Scientist: The target is an N-acetyltransferase from an Actinomycetota bacterium, possibly just one domain of it: MAVTVIWRTQTARSVKSLTKRFPKLAMRLVSRDLCQTYQMAFEVRIREVAPDFPVQQSKSEYDDWGLKSPEVAGIEISRWIIEVSIDNAWHEVGNLSAHAVWYGPTQGSKAMNIGISILEDYRGKGIGSIAQKLLAQELHQRGYVRVEASTDISNIPEQRALQRAGFNYEGTLRQAQARADGLHDLQVWSHLS

The starting design is a 63-residue minibinder: GSKITFDEALVTIDKDGKTYNFIIDIMIDSKKPEDKDEITVYQVDKNGIPKKISDEEFDKYLD

The predicted pose of the binder on its target:
């Protein structure tokens, strides 16, 4: 039996934790500081689609809205699907959205706020961080200086994905999102060109 | 305040002429001791799709 361990990122603590959890694994480290994306497991792309494209549905505790306002139908939204390459074929694993947020009346005050949904079987695998990084880069290429994302203060997986995607935490918006169970605090993260 | 760090390892096990691939994610909160680090293991199938597996299931590949 041969075991190979390659770190994408590591600290002394993460190496210690891993080897303590799995002592049989503590045999070999073949990489020390590997700044790679998840290309070894799969390739990720985003593809812009029509706003009404029939995206695959997913469920999350963070989108249990209750009664939605009919006013949200008037918001102009852009949409992408997230795909992974498997056996030379692209598979839909989630989607992204973007809509404008104006912090003033000038064109440079037009930021883009993004949303993401990943199908349950594909969560926690780094896809969300790659997808949000790709979208932030695309929006910067389109001339937007500020790309932002908001997430529940309890949504650690999304906070992790945003950090890995190069977003910076900016603050907490108190009681900013009403869902079926009440008001929630959101974090605001930004990616700047 | 707390600093959240996400580290990750790719693990390949060659056993009995077969190759098995895993992704191991480690979430660290600087305010917590190391025995509270959150470790999640995924097995990557032949199509490159990662699926979460238990610690016990992963440990069997190391026998």
């Amino acid at each position: 039996m041969a075991v190979t361990v390659i770190w994408r990122t590591q600290t002394a603590r993460s190496v210690k934790s891993l080897t303590k959890r799995f002592p049989k694994l503590a045999m070999r480290l073949v990489s020390r500081d590997l700044c790679q994306t998840y290309q070894m497991a799969f390739e990720v792309r985003i593809r812009e689609v029509a706003p009404d494209f029939p995206v695959q549905q997913s469920k999350s505790e963070y989108d249990d809205w209750g009664l939605k306002s009919p006013e949200v139908a008037g918001i102009e939204i852009s949409r992408w699907i997230i795909e992974v390459s498997i056996d030379n074929a692209w598979h839909e694993v989630g989607n992204l959205s973007a809509h404008a947020v104006w912090y003033g009346p000038t064109q440079g005050s037009k930021a883009m706020n993004i949303g993401i949904s990943i199908l349950e079987d594909y969560r926690g695998k780094g896809i969300g961080s790659i997808a949000q990084k790709l979208l932030a880069q695309e929006l910067h290429q389109r001339g937007y200086v500020r790309v932002e994302a908001s997430t529940d203060i309890s949504n650690i997986p999304e906070q992790r994905a945003l950090q890995r995607a190069g977003f910076n935490y900016e603050g907490t918006l108190r009681q900013a999102q009403a869902r079926a169970d009440g008001l929630h605090d959101l974090q605001v993260w930004s990616h700047l060109s | 305040g707390s600093k959240i760090t996400f580290d990750e390892a790719l693990v390949t096990i060659d056993k009995d002429g077969k190759t098995y691939n895993f992704i191991i994610d480690i979430m660290i909160d600087s305010k917590k001791p190391e025995d509270k680090d959150e470790i999640t293991v995924y097995q990557v199938d032949k199509n490159g799709i990662p699926k979460k597996i238990s610690d016990e299931e992963f440990d069997k590949y190391l026998d």

Where does it sit?

Colleague: Its first strand pairs with the target's N-terminal strand, from A2 to T9. Other parts cover the target's helical stretch from R13 to L25 and reach its R160 and R164. All structures and outcomes here are predictions, not measurements.

Scientist: Call the best design so far the parent. Relative to it, is F6L a tighter or a looser binder?

Colleague: Neither; predicted affinity is about the same, so the parent stays. In the binder's first strand, F6 lies against target R160, Q163 and R164 and makes a backbone hydrogen bond to T9. The smaller leucine meets target I130 instead, apparently an even trade.

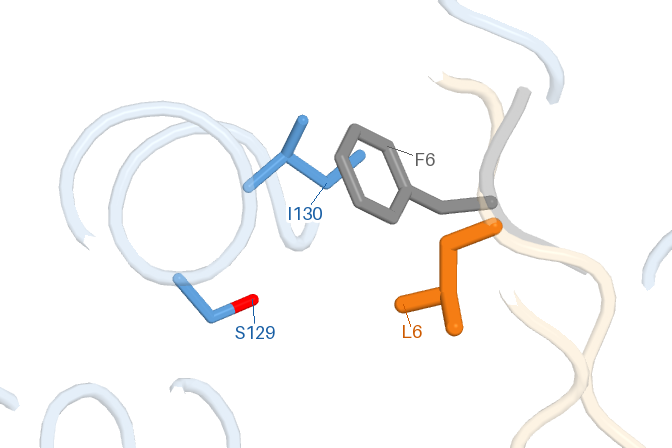
F6L near target S129 and I130, with the old binder laid onto the new pose, the old side chain gray, the new one orange and target residues blue. In every panel, a dashed line is a polar contact in that particular model; the text counts only contacts that most of the models share.

Scientist: How would you characterise the outcome of E8P?

Colleague: Impaired binding is predicted. Binder E8 pairs its backbone with target R8 and T9, hydrogen-bonds to Y38 and forms a salt bridge with R164. The mutant cannot be placed reliably, but proline lacks both the charge and the backbone NH that strand pairing uses, which probably explains the loss.

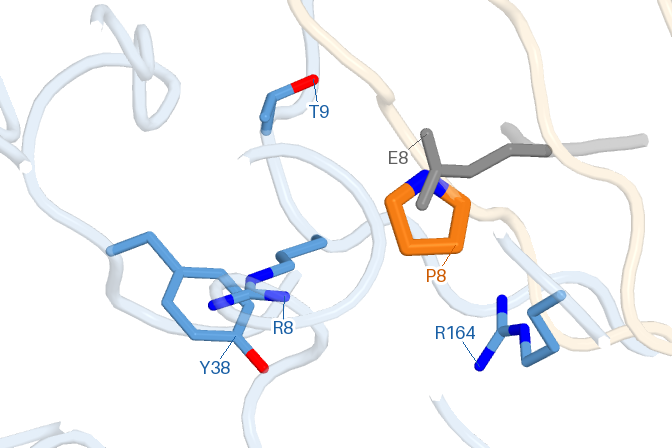
E8P with target R8, T9, Y38 and R164.

Scientist: How would D59E change engagement with the target?

Colleague: It leaves modelled engagement about unchanged and is not kept. In the binder's helix, D59 forms a salt bridge with target K24. Glutamate, one carbon longer, rests against target F22 instead, which may compensate.

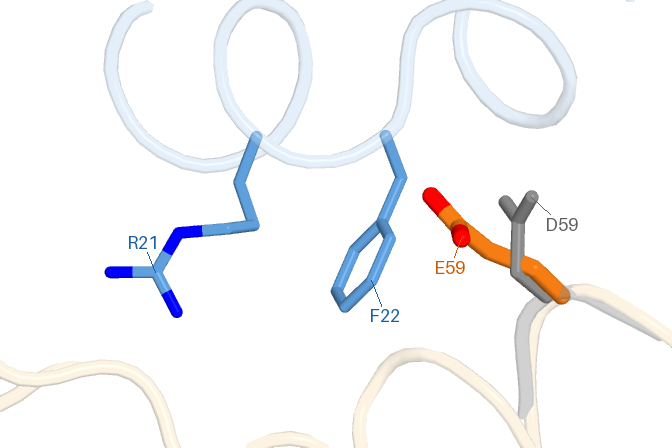
D59E near target R21 and F22, with the old binder laid onto the new pose.

Scientist: True or false: Y42F changes binding very little.

Colleague: True, as computed, so the parent stands. In the binder's third strand, Y42 hydrogen-bonds to the backbone of target G124. Without the hydroxyl, the ring sits against target R160 and Q163. Binder D7 also rearranges its hydrogen bonds, with no evident net cost.

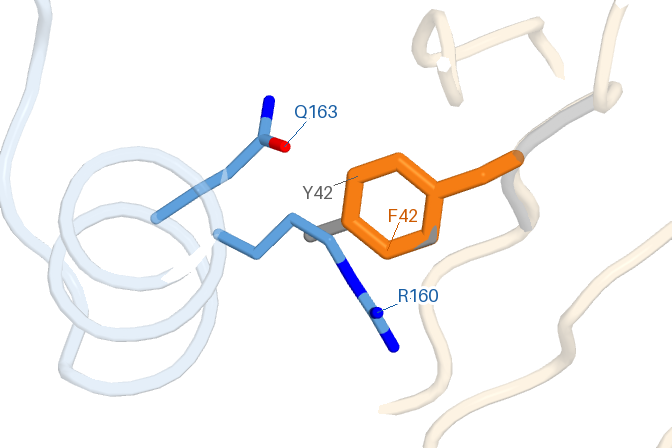
Y42F near target R160 and Q163, with the old binder superimposed on the new pose.

Scientist: Is it true that M27F would leave binding unaffected?

Colleague: No, predicted binding rises, and this mutant becomes the parent. In the binder's second strand, methionine touches target I156, whereas phenylalanine lies against K133, whose long aliphatic stem may suit a flat ring. Binder E8 also trades target Y38 for a salt bridge with R160, and binder Y42 bonds to the backbone of target Q163, so a shifted pose may contribute.

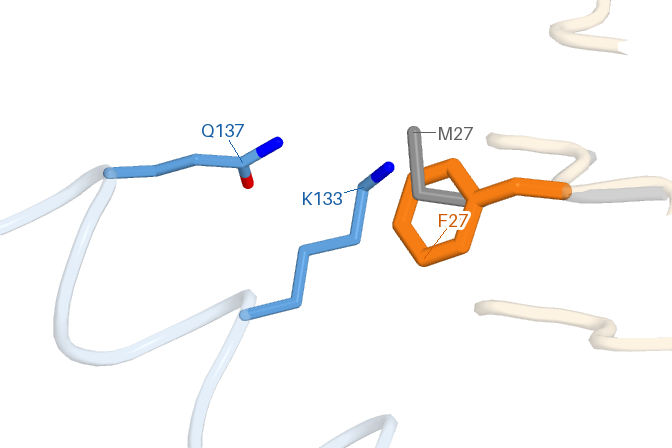
M27F near target K133 and Q137, with the old binder laid onto the new pose.

Scientist: Describe how S2V binds compared with this parent.

Colleague: It is expected to bind more weakly. Near the start of the binder's first strand, serine only grazes target V44, while valine reaches L134. But binder F6 loses target S129 and R164, and the hydrogen bonds of binder D7 shift, which may outweigh the new hydrophobic contact.

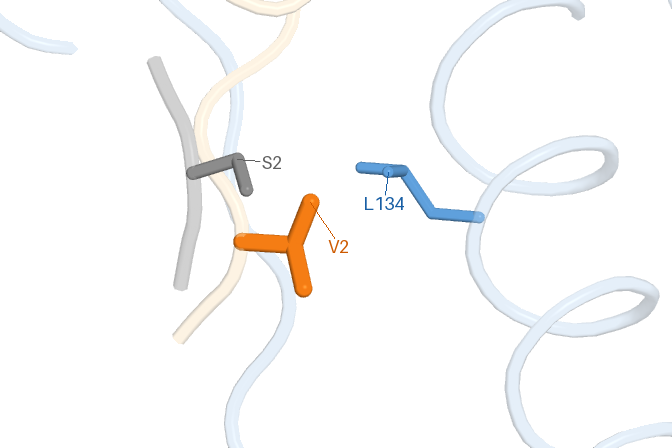
S2V with target L134.

Scientist: Is I4G tighter or looser?

Colleague: Tighter, by prediction, and it is carried forward. In the parent, binder I4 rests on target I130 and L134. Glycine gives up that packing and pairs its backbone with target V44. Binder S2 now pairs with target I46, and binder K3 meets target R45 and W90. Removing the side chain seems to let this end settle along another target strand.

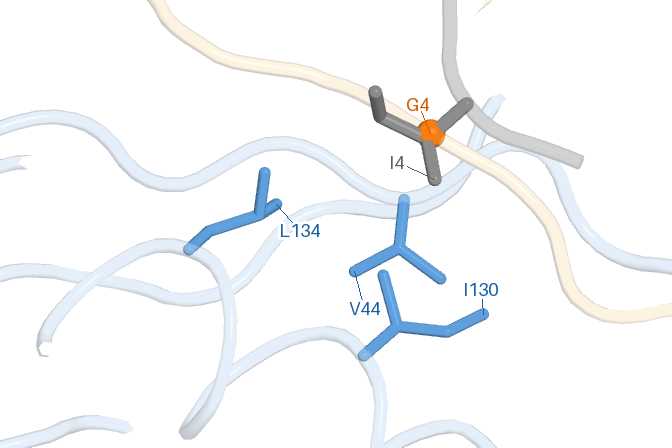
I4G with target V44, I130 and L134.

Scientist: What is the outcome of E8D?

Colleague: Severely impaired binding in the model. Aspartate keeps the salt bridges to target R8 and R164, but loses the one to R160 and the backbone pairing with T9. Binder F6 and D7 lose their bonds to target T9 too. Charge alone appears insufficient; glutamate's reach may let it meet the arginines without disturbing the strand.

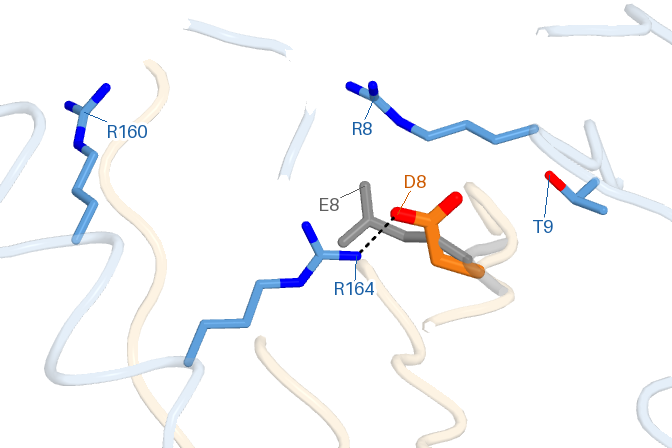
E8D with target R8, T9, R160 and R164.

Scientist: What would D25F do to engagement?

Colleague: It greatly weakens predicted engagement. From the binder's second strand, D25 forms salt bridges with target R160 and R164. The mutant has no trustworthy pose, but replacing an acid with a bulky nonpolar ring plausibly suits this basic patch poorly.

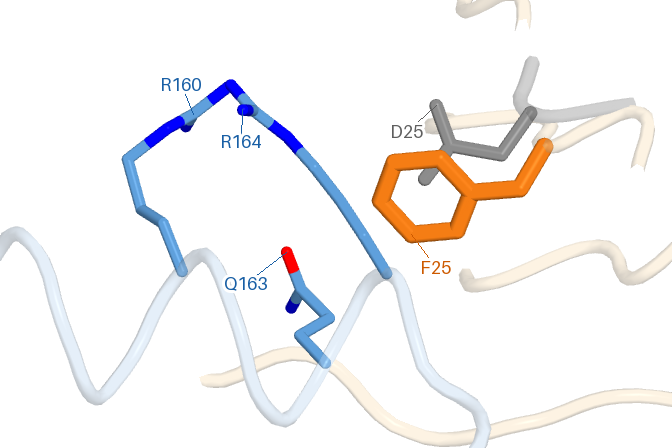
D25F with target R160, Q163 and R164.

Scientist: True or false: D37K makes little difference.

Colleague: False; computed binding deteriorates. In a binder loop, D37 forms a salt bridge with target R13 and a hydrogen bond with S17. Lysine makes neither and only skims target S17 and R21, perhaps repelled by the nearby arginines.

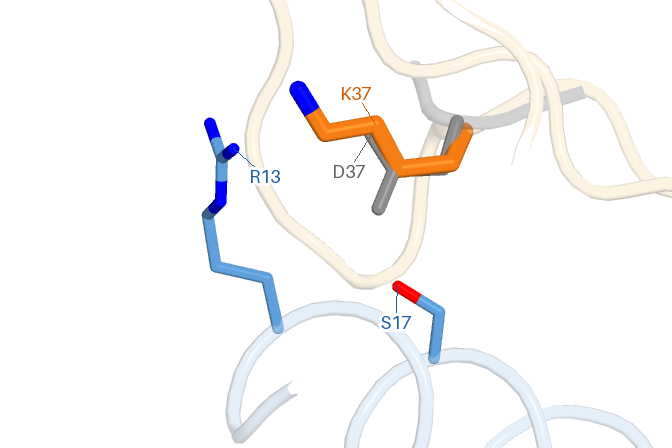
D37K with target R13 and S17.

Scientist: Would V11Q leave binding unaffected?

Colleague: No, it is predicted to drop sharply. Binder V11 sits against target V5 within the paired strands. The mutant's placement is uncertain, but a long polar side chain is probably a poor substitute for a compact hydrophobic one that favors strands.

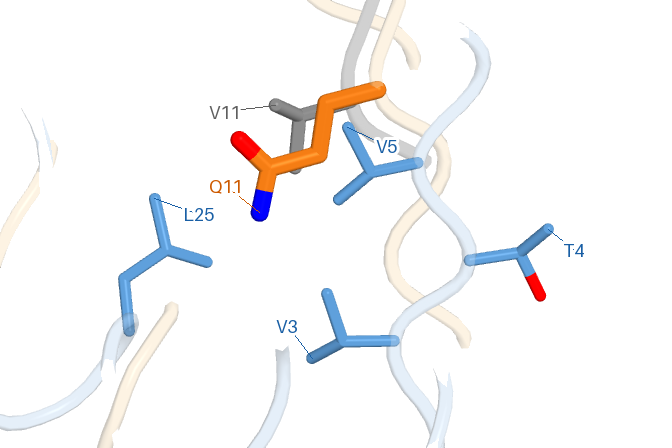
V11Q with target V3, T4, V5 and L25.

Scientist: And how does V11L bind compared with the parent?

Colleague: More weakly, in the prediction. Leucine keeps target V5 and adds V3 and L25, yet further along the strand binder F6 and D7 lose hydrogen bonds to target T9 and T11, respectively. Together with glutamine, this suggests that valine's size and branching matter as well as its hydrophobicity.

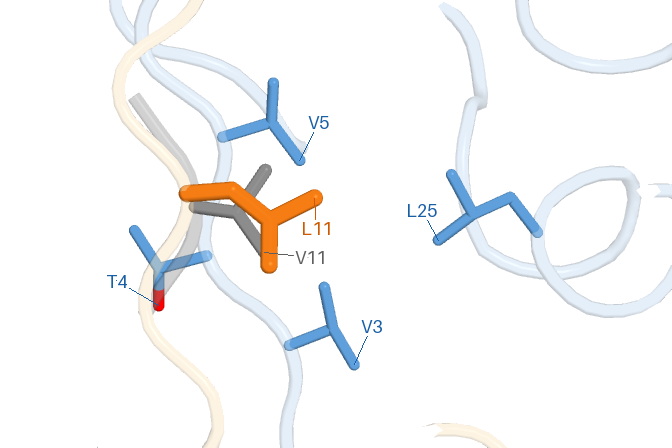
V11L with target V3, T4, V5 and L25.

Scientist: Is F58L a tighter or a looser binder?

Colleague: Looser, as modelled. From the binder's helix, both side chains touch target F22, but in the mutant, binder D59 loses its salt bridge with target K24. The larger aromatic ring may hold the helix in a better position.

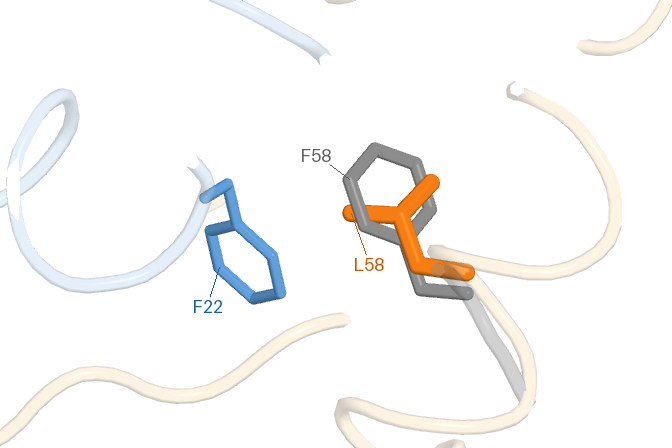
F58L with target F22.

Scientist: Characterise the outcome of D7G.

Colleague: Improved binding is predicted, making this the parent. In the binder's first strand, D7 hydrogen-bonds to target T9, T11 and S14. Glycine merely brushes target W7, T9 and S14, while binder L10 gains contact with target R8. The contacts don't readily explain the gain, though burying the aspartate might cost more than its bonds repay.

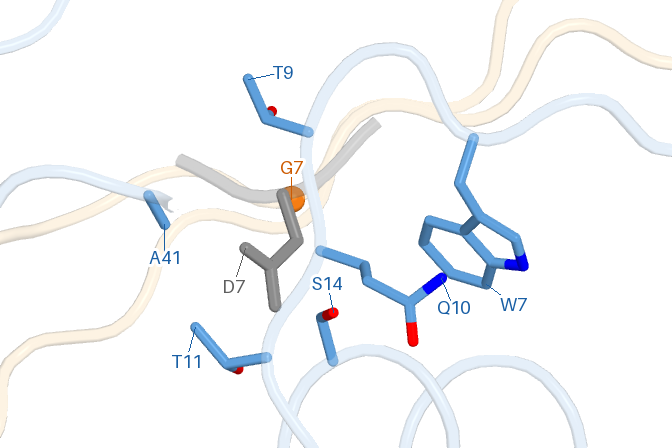
D7G with target W7, T9, Q10, T11, S14 and A41.

Scientist: How would I13P change engagement?

Colleague: Computed engagement becomes far weaker. Binder I13 lies against target M1 and V3, which proline hardly reaches, and binder K15 loses M1 as well. Proline probably distorts the strand between binder T12 and D14, which both pair with the target's backbone.

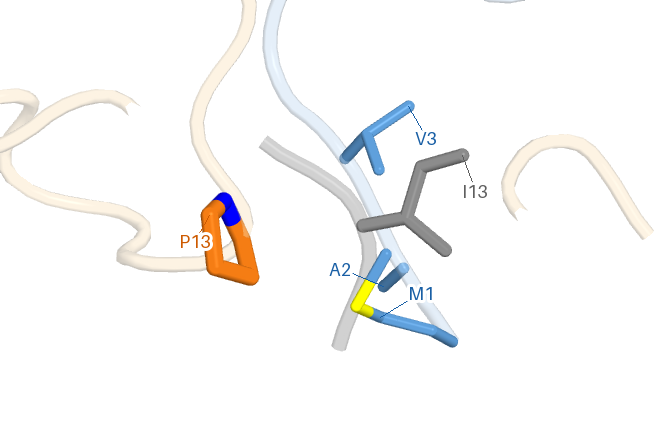
I13P with target M1, A2 and V3.

Scientist: True or false: K3I changes binding very little.

Colleague: False; predicted binding improves, and the change is kept. Early in the binder's first strand, lysine lies against target E43 and R45. Isoleucine keeps E43 and meets target W90, although binder T5 loses a hydrogen bond to target F42. A branched hydrophobic residue beside tryptophan may be more favorable than a positive charge beside arginine.

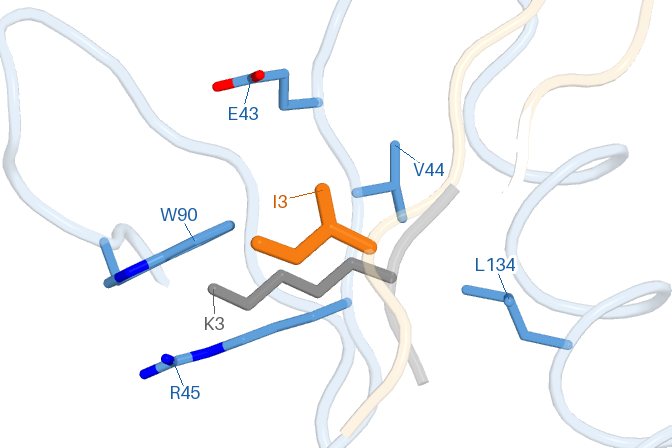
K3I with target E43, V44, R45, W90 and L134.

Scientist: Is it true that F27E would leave binding unaffected?

Colleague: No, a large drop is expected, so the parent stays. Glutamate still touches target K133 and even adds a salt bridge, while binder F6 loses target S129. With target I130 and L134 nearby, the surface may favor a nonpolar side chain, and a broad ring more than methionine.

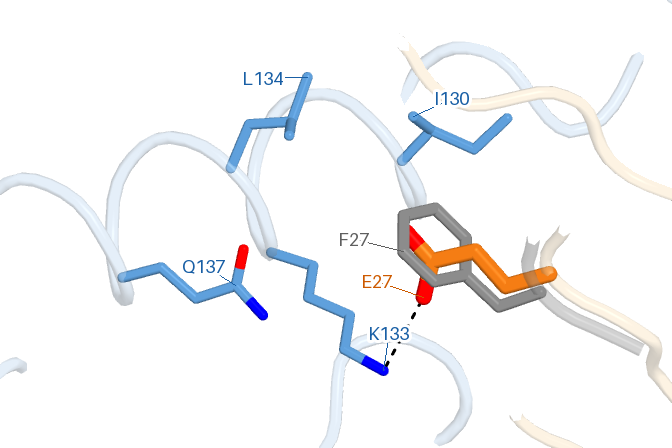
F27E with target I130, K133, L134 and Q137.

Scientist: Which design comes out best overall?

Colleague: The one carrying K3I, I4G, D7G and M27F. It is predicted to bind far better than the start, with a confidently modelled interface: GSIGTFGEALVTIDKDGKTYNFIIDIFIDSKKPEDKDEITVYQVDKNGIPKKISDEEFDKYLD

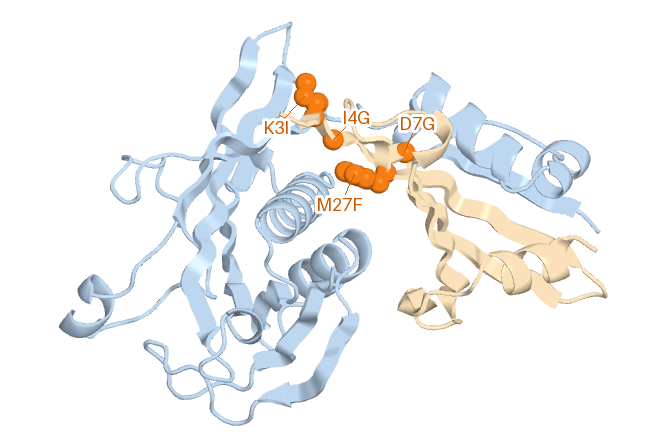
The whole final complex, with the target pale blue, the binder pale orange and side chains that differ from the start as orange spheres.

Scientist: So what does this target want from a binder?

Colleague: The predictions favor a long strand that pairs with target A2 to T9 and also with V44. Along that binder strand, they prefer isoleucine at 3 against target W90, glycine at 4 and 7, valine at 11 against target V5, and isoleucine at 13 against target M1 and V3.

They also favor acids facing the target's arginines: binder E8, with its full reach, at target R8 and R164, binder D25 at R164, and binder D37 at R13. Aromatic rings suit binder positions 27 and 58, against target K133 and F22.

They argue against proline in the pairing strand, removing or reversing those acidic charges, a longer or polar side chain at binder position 11, valine at 2 and glutamate at 27. An extra contact, even a salt bridge, does not guarantee better predicted binding, particularly when hydrogen bonds along the strand are lost with it.